# Mutating a minibinder against a Sistotremastrum inhibitor I9 domain

The target was an inhibitor I9 domain-containing protein from Sistotremastrum.

Target sequence: MSSSYIVTLKSSATEDDIKKAAQDITENGGEVIRTFNSVILKGLAAKIPDSYLDNFKSLNGDVVDFVEPDQQVHTQ

Starting binder: SEEELRRELEILSRALRRAFRLAIRRGFSLDISIELAESAAYRYYGRFPEARADPRAALRFVRRRVERKLRELEAAQQ

Predicted starting complex, target first:
């Protein structure tokens, strides 16, 4: 079972780090919904298997700033 | 110095990432959350060019701006 998350990377992260995190997610049964890469906000929205979330955080911990559940309650 | 500028930009970046996190936690969509964080940064630099030498003032301004806008959006949805 997968849940939707917003993964935000540290400012030191590069576009390559975004791609590597996206690849890690897809190789382990997840789905990348989109990436974002602006001057100050880097990361991705993805479905990540609940069983993989802790491993994802551990393996990508040097570049990940935070992971938040994507629980949209404001629809408009 | 270049080292000081990099440190100050990191402080600003961290504040914007925290503001973005706040918007996500309040349930705003990814697009709205990005817009709030980036527009606060743009408005700060465009309104107070001299404050670019004081990144901590920039951090406080950005955080307050995002928090105000979030409250406005929440009130408009009720």
């Amino acid at each position: 079972m997968s849940s939707s998350y917003i993964v935000t990377l540290k400012s030191s992260a590069t576009e390559d780090d975004i791609k590597k995190a996206a690849q890690d997610i897809t190789e382990n049964g997840g789905e990348v919904i989109r990436t974002f890469n602006s001057v100050i906000l880097k990361g991705l929205a993805a479905k990540i298997p609940d069983s993989y979330l802790d491993n994802f955080k551990s393996l990508n911990g040097d570049v990940v700033d935070f992971v938040e559940p994507d629980q949209q309650v404001h629809t408009q | 110095s270049e080292e000081e500028l990099r440190r100050e930009l990191e402080i600003l970046s961290r504040a914007l990432r925290r503001a973005f996190r706040l918007a996500i936690r309040r349930g705003f969509s990814l697009d709205i959350s990005i817009e709030l964080a980036e527009s606060a940064a743009y408005r700060y630099y465009g309104r107070f060019p001299e404050a670019r030498a004081d990144p901590r003032a920039a951090l406080r301004f950005v955080r307050r701006r995002v928090e105000r806008k979030l409250r406005e959006l929440e009130a408009a949805q009720q």

All structures and effects on binding below were computed rather than measured.

## 1. I32L

With I32L, the binder was predicted to hold the target about as tightly as the starting design. Neither side chain at this helix 2 position made steady contact with the target, and the start remained the working design.

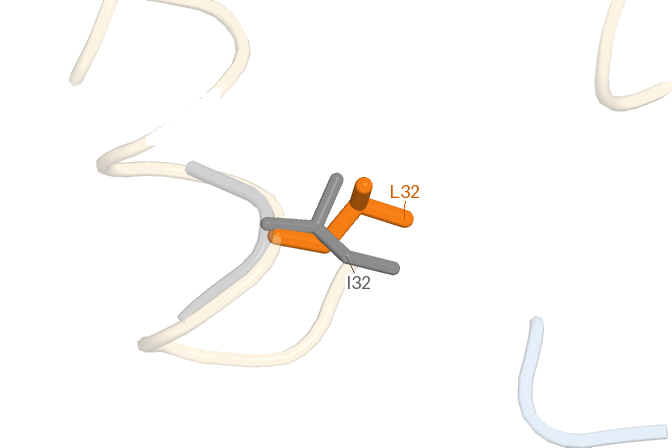
I32L, with the old side chain gray and the new one orange; target residues, blue in close-ups, are too distant to appear here. Only one of the repeated predictions is pictured each time, with dashes for its possible hydrogen bonds; some don't hold up in repeat predictions, and the text doesn't count them.

## 2. Q77A

For the Q77A variant, predicted binding strength persisted. Gln77, on binder helix 3, had hydrogen-bonded to and rested against target His74. Alanine did neither, suggesting that this contact contributed little. The mutation was not kept.

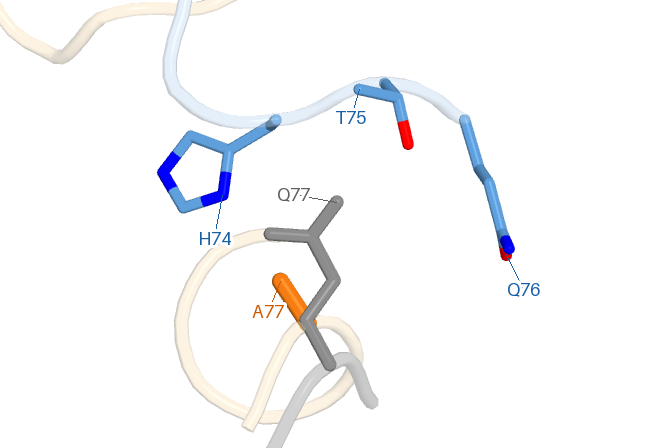
Q77A, with target His74, Thr75 and Gln76.

## 3. A53G

As for A53G, modelled binding was essentially unaffected. This binder loop position had no lasting contact with the target either way, and alanine stayed.

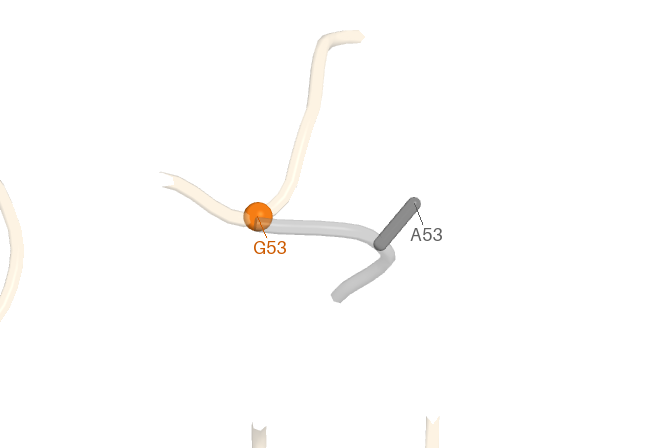
A53G, with no target residue near enough to draw.

## 4. R21L

R21L was worth a look, because it impaired predicted binding. Arg21, on binder helix 1, had lain against target Phe66 and Glu68, forming a salt bridge with the latter. The leucine variant could not be placed reliably on the target, so lost charge pairing was only a plausible explanation. Arginine stayed.

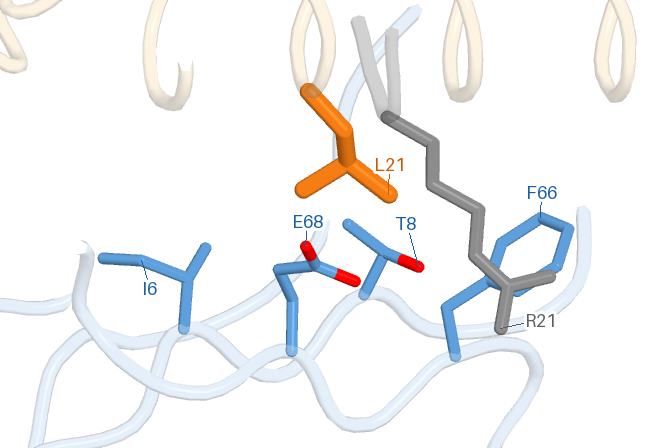
R21L, with target Ile6, Thr8, Phe66 and Glu68.

## 5. L59A

L59A in binder helix 3 strengthened predicted binding and entered the working design. Neither residue touched the target steadily, although binder Ile24 gained packing against target Glu68. The smaller side chain may have let the helices settle differently, but direct contacts did not explain the gain.

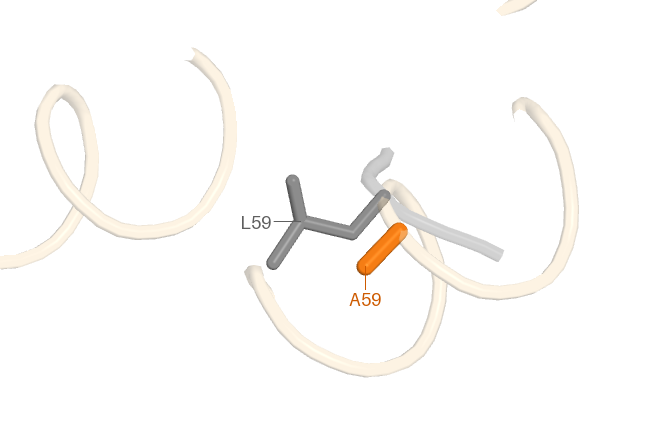
L59A, with no target residue within drawing range.

## 6. R17S

With R17S, the binder was predicted to hold the target more loosely. Arg17, on binder helix 1, had packed against target Thr8 and Asp65 and formed a salt bridge with Asp65. Serine only grazed that surface, probably because it lacked both reach and charge, and was dropped.

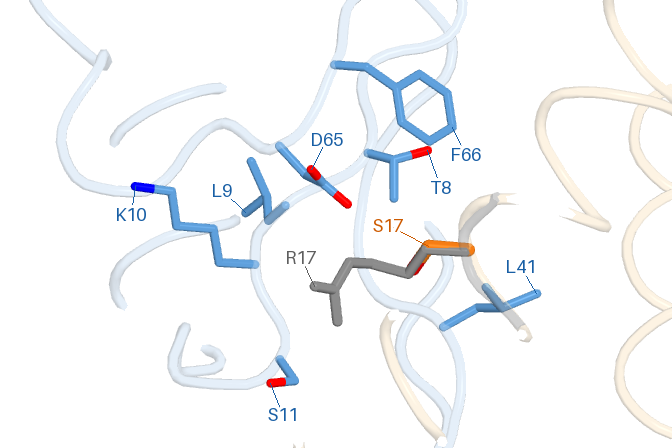
R17S, with target residues including Thr8, Leu41, Asp65 and Phe66.

## 7. I24V

For the I24V variant, computed binding strength held about level. On binder helix 1, the shorter valine kept the hydrophobic contact with target Ile6 but lost the one with Glu68, which therefore seemed dispensable. Isoleucine stayed.

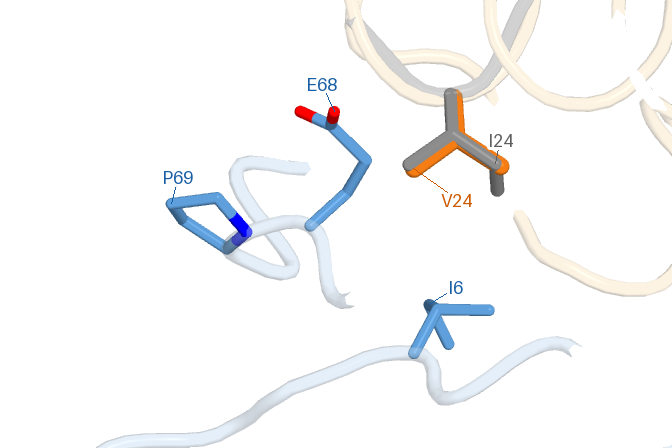
I24V, with target Ile6, Glu68 and Pro69.

## 8. A37F

In the case of A37F, predicted binding suffered. Ala37, on binder helix 2, had only brushed target Leu41. Phenylalanine packed against target Ile40 and Leu41, but binder Glu38 lost its hydrogen bond to target Ser38. The ring may have crowded this target loop, and it was not kept.

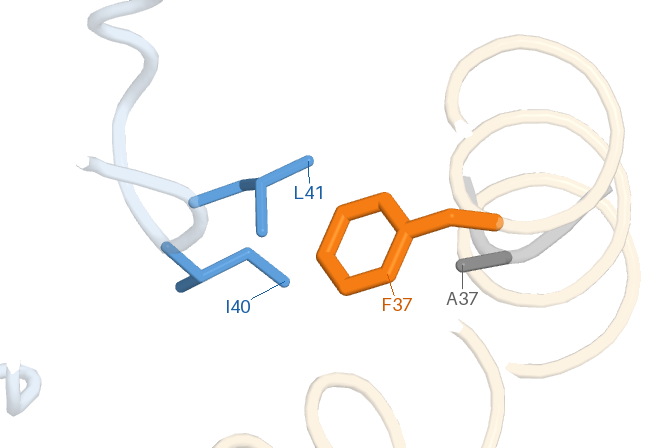
A37F, with target Ile40 and Leu41.

## 9. R71D

R71D merited a look, because reversing a charge hardly moved predicted binding. Neither residue at this helix 3 position engaged the target steadily. Binder Glu74 gained contact with target His74 to no evident benefit, and the working design stood.

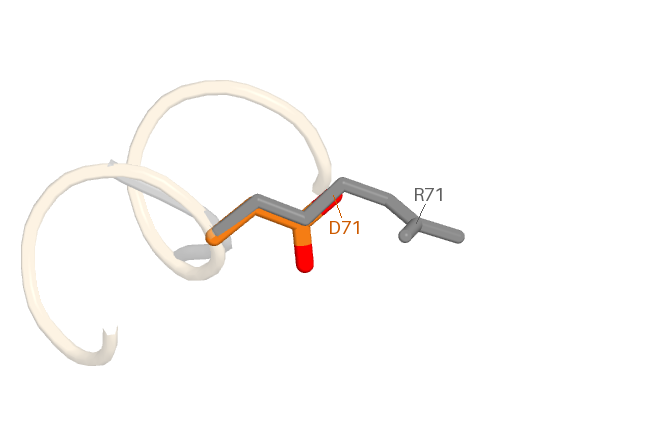
R71D, with no target residue close enough to show.

## 10. F20L, E35R, A51L and L73I

Together, F20L, E35R, A51L and L73I in the binder greatly strengthened predicted binding, and all were carried forward. On binder helix 1, Phe20 had contacted target Ile6, Phe36, Leu41 and Phe66, whereas Leu20 reached only Leu41. The other positions, in helix 2, a loop and helix 3 respectively, had no steady target contact before or after.

Elsewhere, binder Leu12 gained packing against target Ile40, and binder Ser13 a hydrogen bond to that residue's backbone. Binder Glu10 traded its hydrogen bond to target Ser11 for packing, and binder Gln77 let go of target His74. Helix 1 may have seated better against the target loop, but no single mutation could be credited.

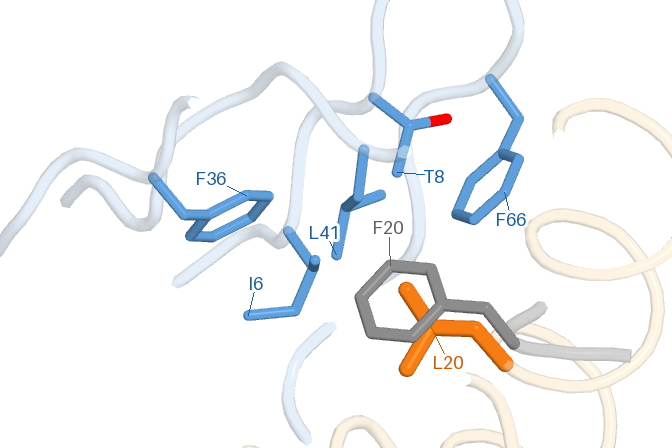
F20L, with target Ile6, Thr8, Phe36, Leu41 and Phe66.

## 11. L16A

With L16A, the binder was predicted to hold the target more tightly, and this became the working design. Leu16, on binder helix 1, had touched target Ile40 and Leu41, while alanine kept only Leu41. Binder Glu38 gained packing against target Leu41 as binder Leu20 lost it, and binder Glu10 eased off target Ser11. Trimming the side chain perhaps gave the target loop more room between the helices.

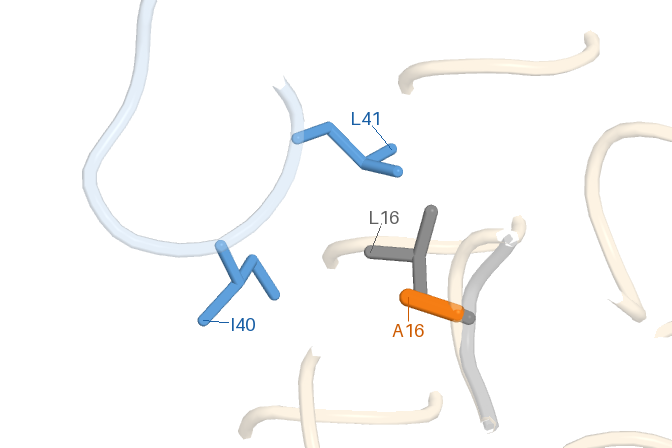
L16A, with target Ile40 and Leu41.

## 12. E10Q, F28M, I34F and E38A

For the variant combining E10Q, F28M, I34F and E38A, predicted binding strength shrank sharply, and none was kept. Binder Glu10 (helix 1) and Phe28 (a loop) had only skimmed the target. On binder helix 2, Ile34 had packed against target Phe36 and Leu41, while Glu38 had hydrogen-bonded to target Ser38 and touched Ile40 and Leu41. That made the helix 2 mutations the likelier culprits, but neither was isolated, and the model gave no trustworthy bound arrangement.

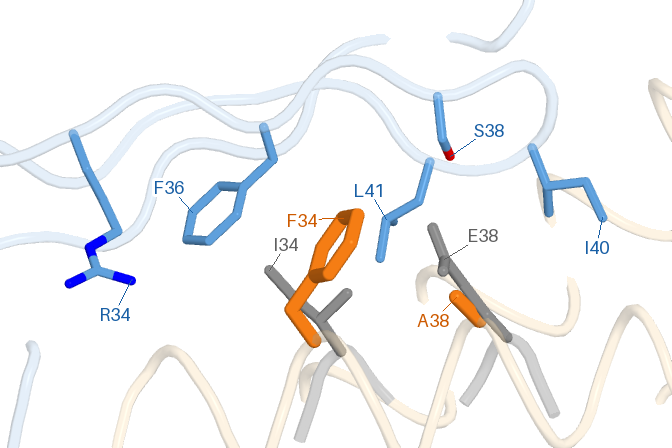
I34F and E38A, with target Arg34, Phe36, Ser38, Ile40 and Leu41.

## 13. I24L

As for I24L, computed binding was about the same. Leucine met target Ile6 and Glu68 as isoleucine had, while binder Arg21 swapped packing against Glu68 for a salt bridge. Alongside the valine result, this suggested that the exact aliphatic shape mattered little. Isoleucine stayed.

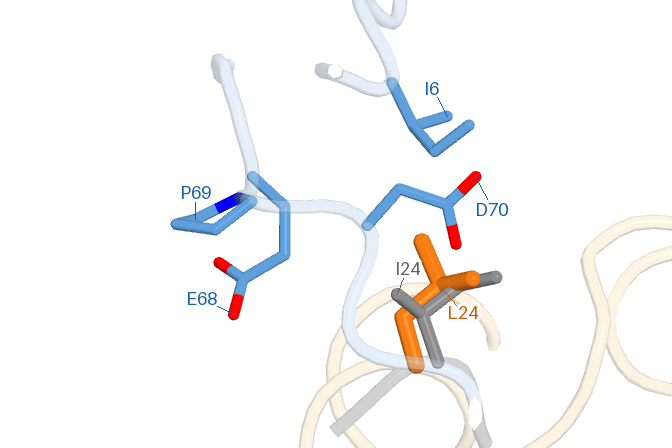
I24L, with target Ile6, Glu68, Pro69 and Asp70.

## 14. L9F

L9F was worth a look, because it scarcely shifted predicted binding. Leu9, on binder helix 1, had rested against target Ser11 and Val39, and phenylalanine reached Ile40 as well. The extra hydrophobic contact brought no clear advantage, so leucine remained.

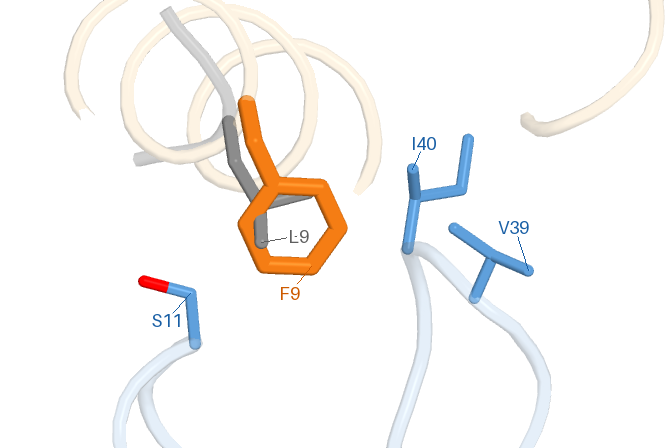
L9F, with target Ser11, Val39 and Ile40.

## 15. R21W

R21W in the binder greatly weakened predicted binding and was discarded. Arginine had lain across target Phe66 and Glu68. Tryptophan touched and hydrogen-bonded to Glu68 but lost Phe66. Since leucine had also done worse, a long, flexible, positive side chain seemed best suited to this aromatic and acidic patch.

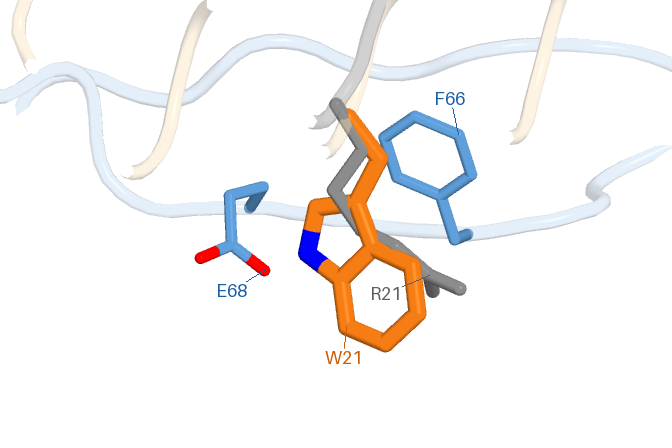
R21W, with target Phe66 and Glu68.

## 16. A41L

With A41L, the binder was predicted to hold the target far more loosely. Ala41, on binder helix 2, had hardly reached target Ile40, whereas leucine packed against it. The added contact alone did not explain the loss, though crowding of the target loop was plausible, as with A37F. Alanine stayed.

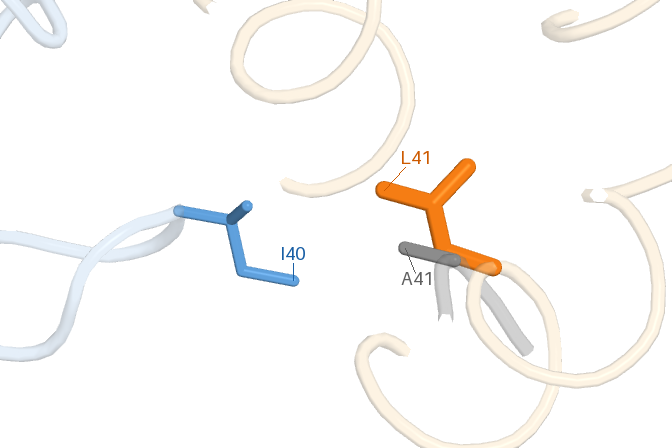
Binder mutation A41L, with target Ile40.

## 17. P55E

For the P55E variant, modelled binding strength persisted. Neither proline nor glutamate at this helix 3 position made lasting contact with the target, and the working design was unchanged.

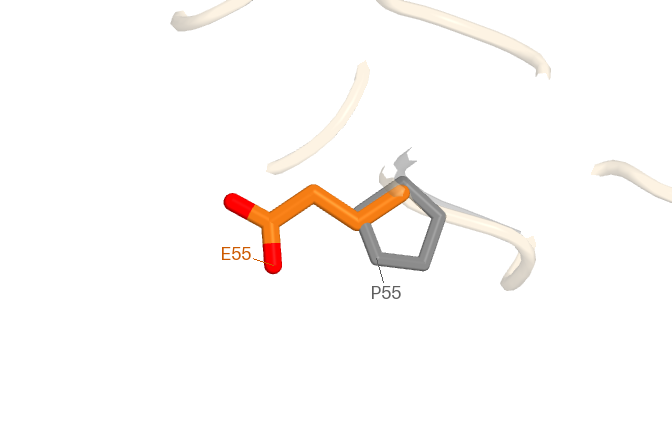
P55E, with no target residue near enough to appear.

## 18. L20Y

On the matter of L20Y, predicted binding was largely unaffected. Binder Leu20 had by now only grazed the target. Tyrosine hydrogen-bonded to target Thr8 and packed against Thr8, Leu41 and Phe66, and binder Arg21 gained a salt bridge to target Glu68. A ring thus seemed tolerated here without being an advantage, and leucine stayed.

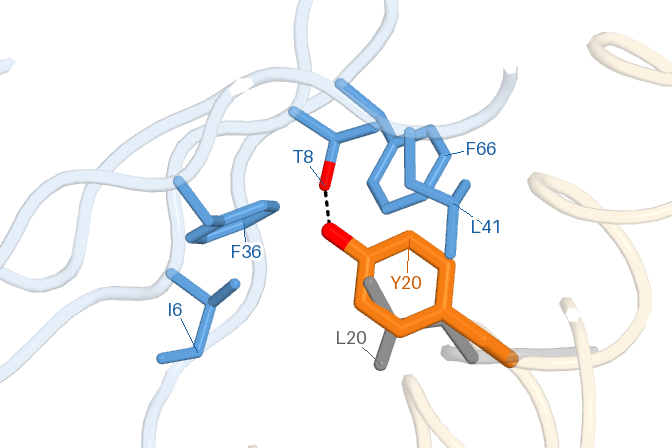
L20Y, with target Ile6, Thr8, Phe36, Leu41 and Phe66.

## The final design and what the target wants

The best design carried L16A, F20L, E35R, A51L, L59A and L73I, and was predicted to bind far better than the start.

Final sequence: SEEELRRELEILSRAARRALRLAIRRGFSLDISIRLAESAAYRYYGRFPELRADPRAAARFVRRRVERKLREIEAAQQ

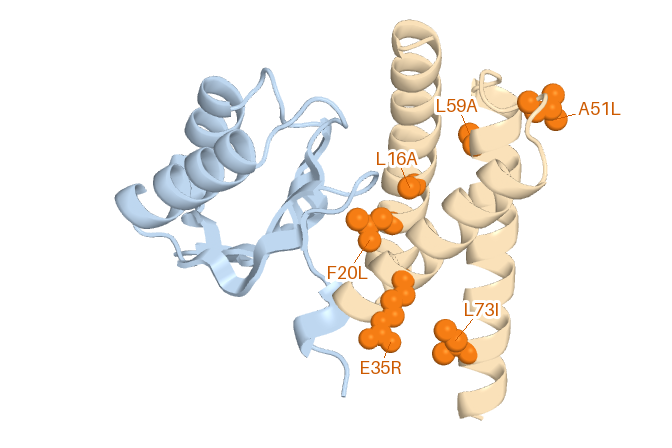
The final complex, with the target pale blue, the binder pale orange and side chains that differ from the start as orange spheres.

The predictions favored arginines on binder helix 1 facing the target's acidic strand residues: Arg17 at target Asp65, and Arg21 across target Phe66 and Glu68. Binder Arg18, Arg25 and Asp31 formed salt bridges to target Asp65, Glu68 and Arg34 respectively, though none was varied.

They also favored a roomy, mostly hydrophobic cradle for the target loop from Ser38 to Leu41. Binder Leu9, Leu12, Ile34 and Tyr42 supplied packing, Ser13 and Glu38 supplied hydrogen bonds, and alanine beat the larger residue tried at each of binder positions 16, 37 and 41. Binder Leu30 and an aliphatic residue at position 24 covered target Ile6.

The predictions argued against replacing binder Arg17 or Arg21, adding bulk at those alanines, or repeating the combination that altered binder Ile34 and Glu38. Extra contacts alone were a poor guide to better predicted binding.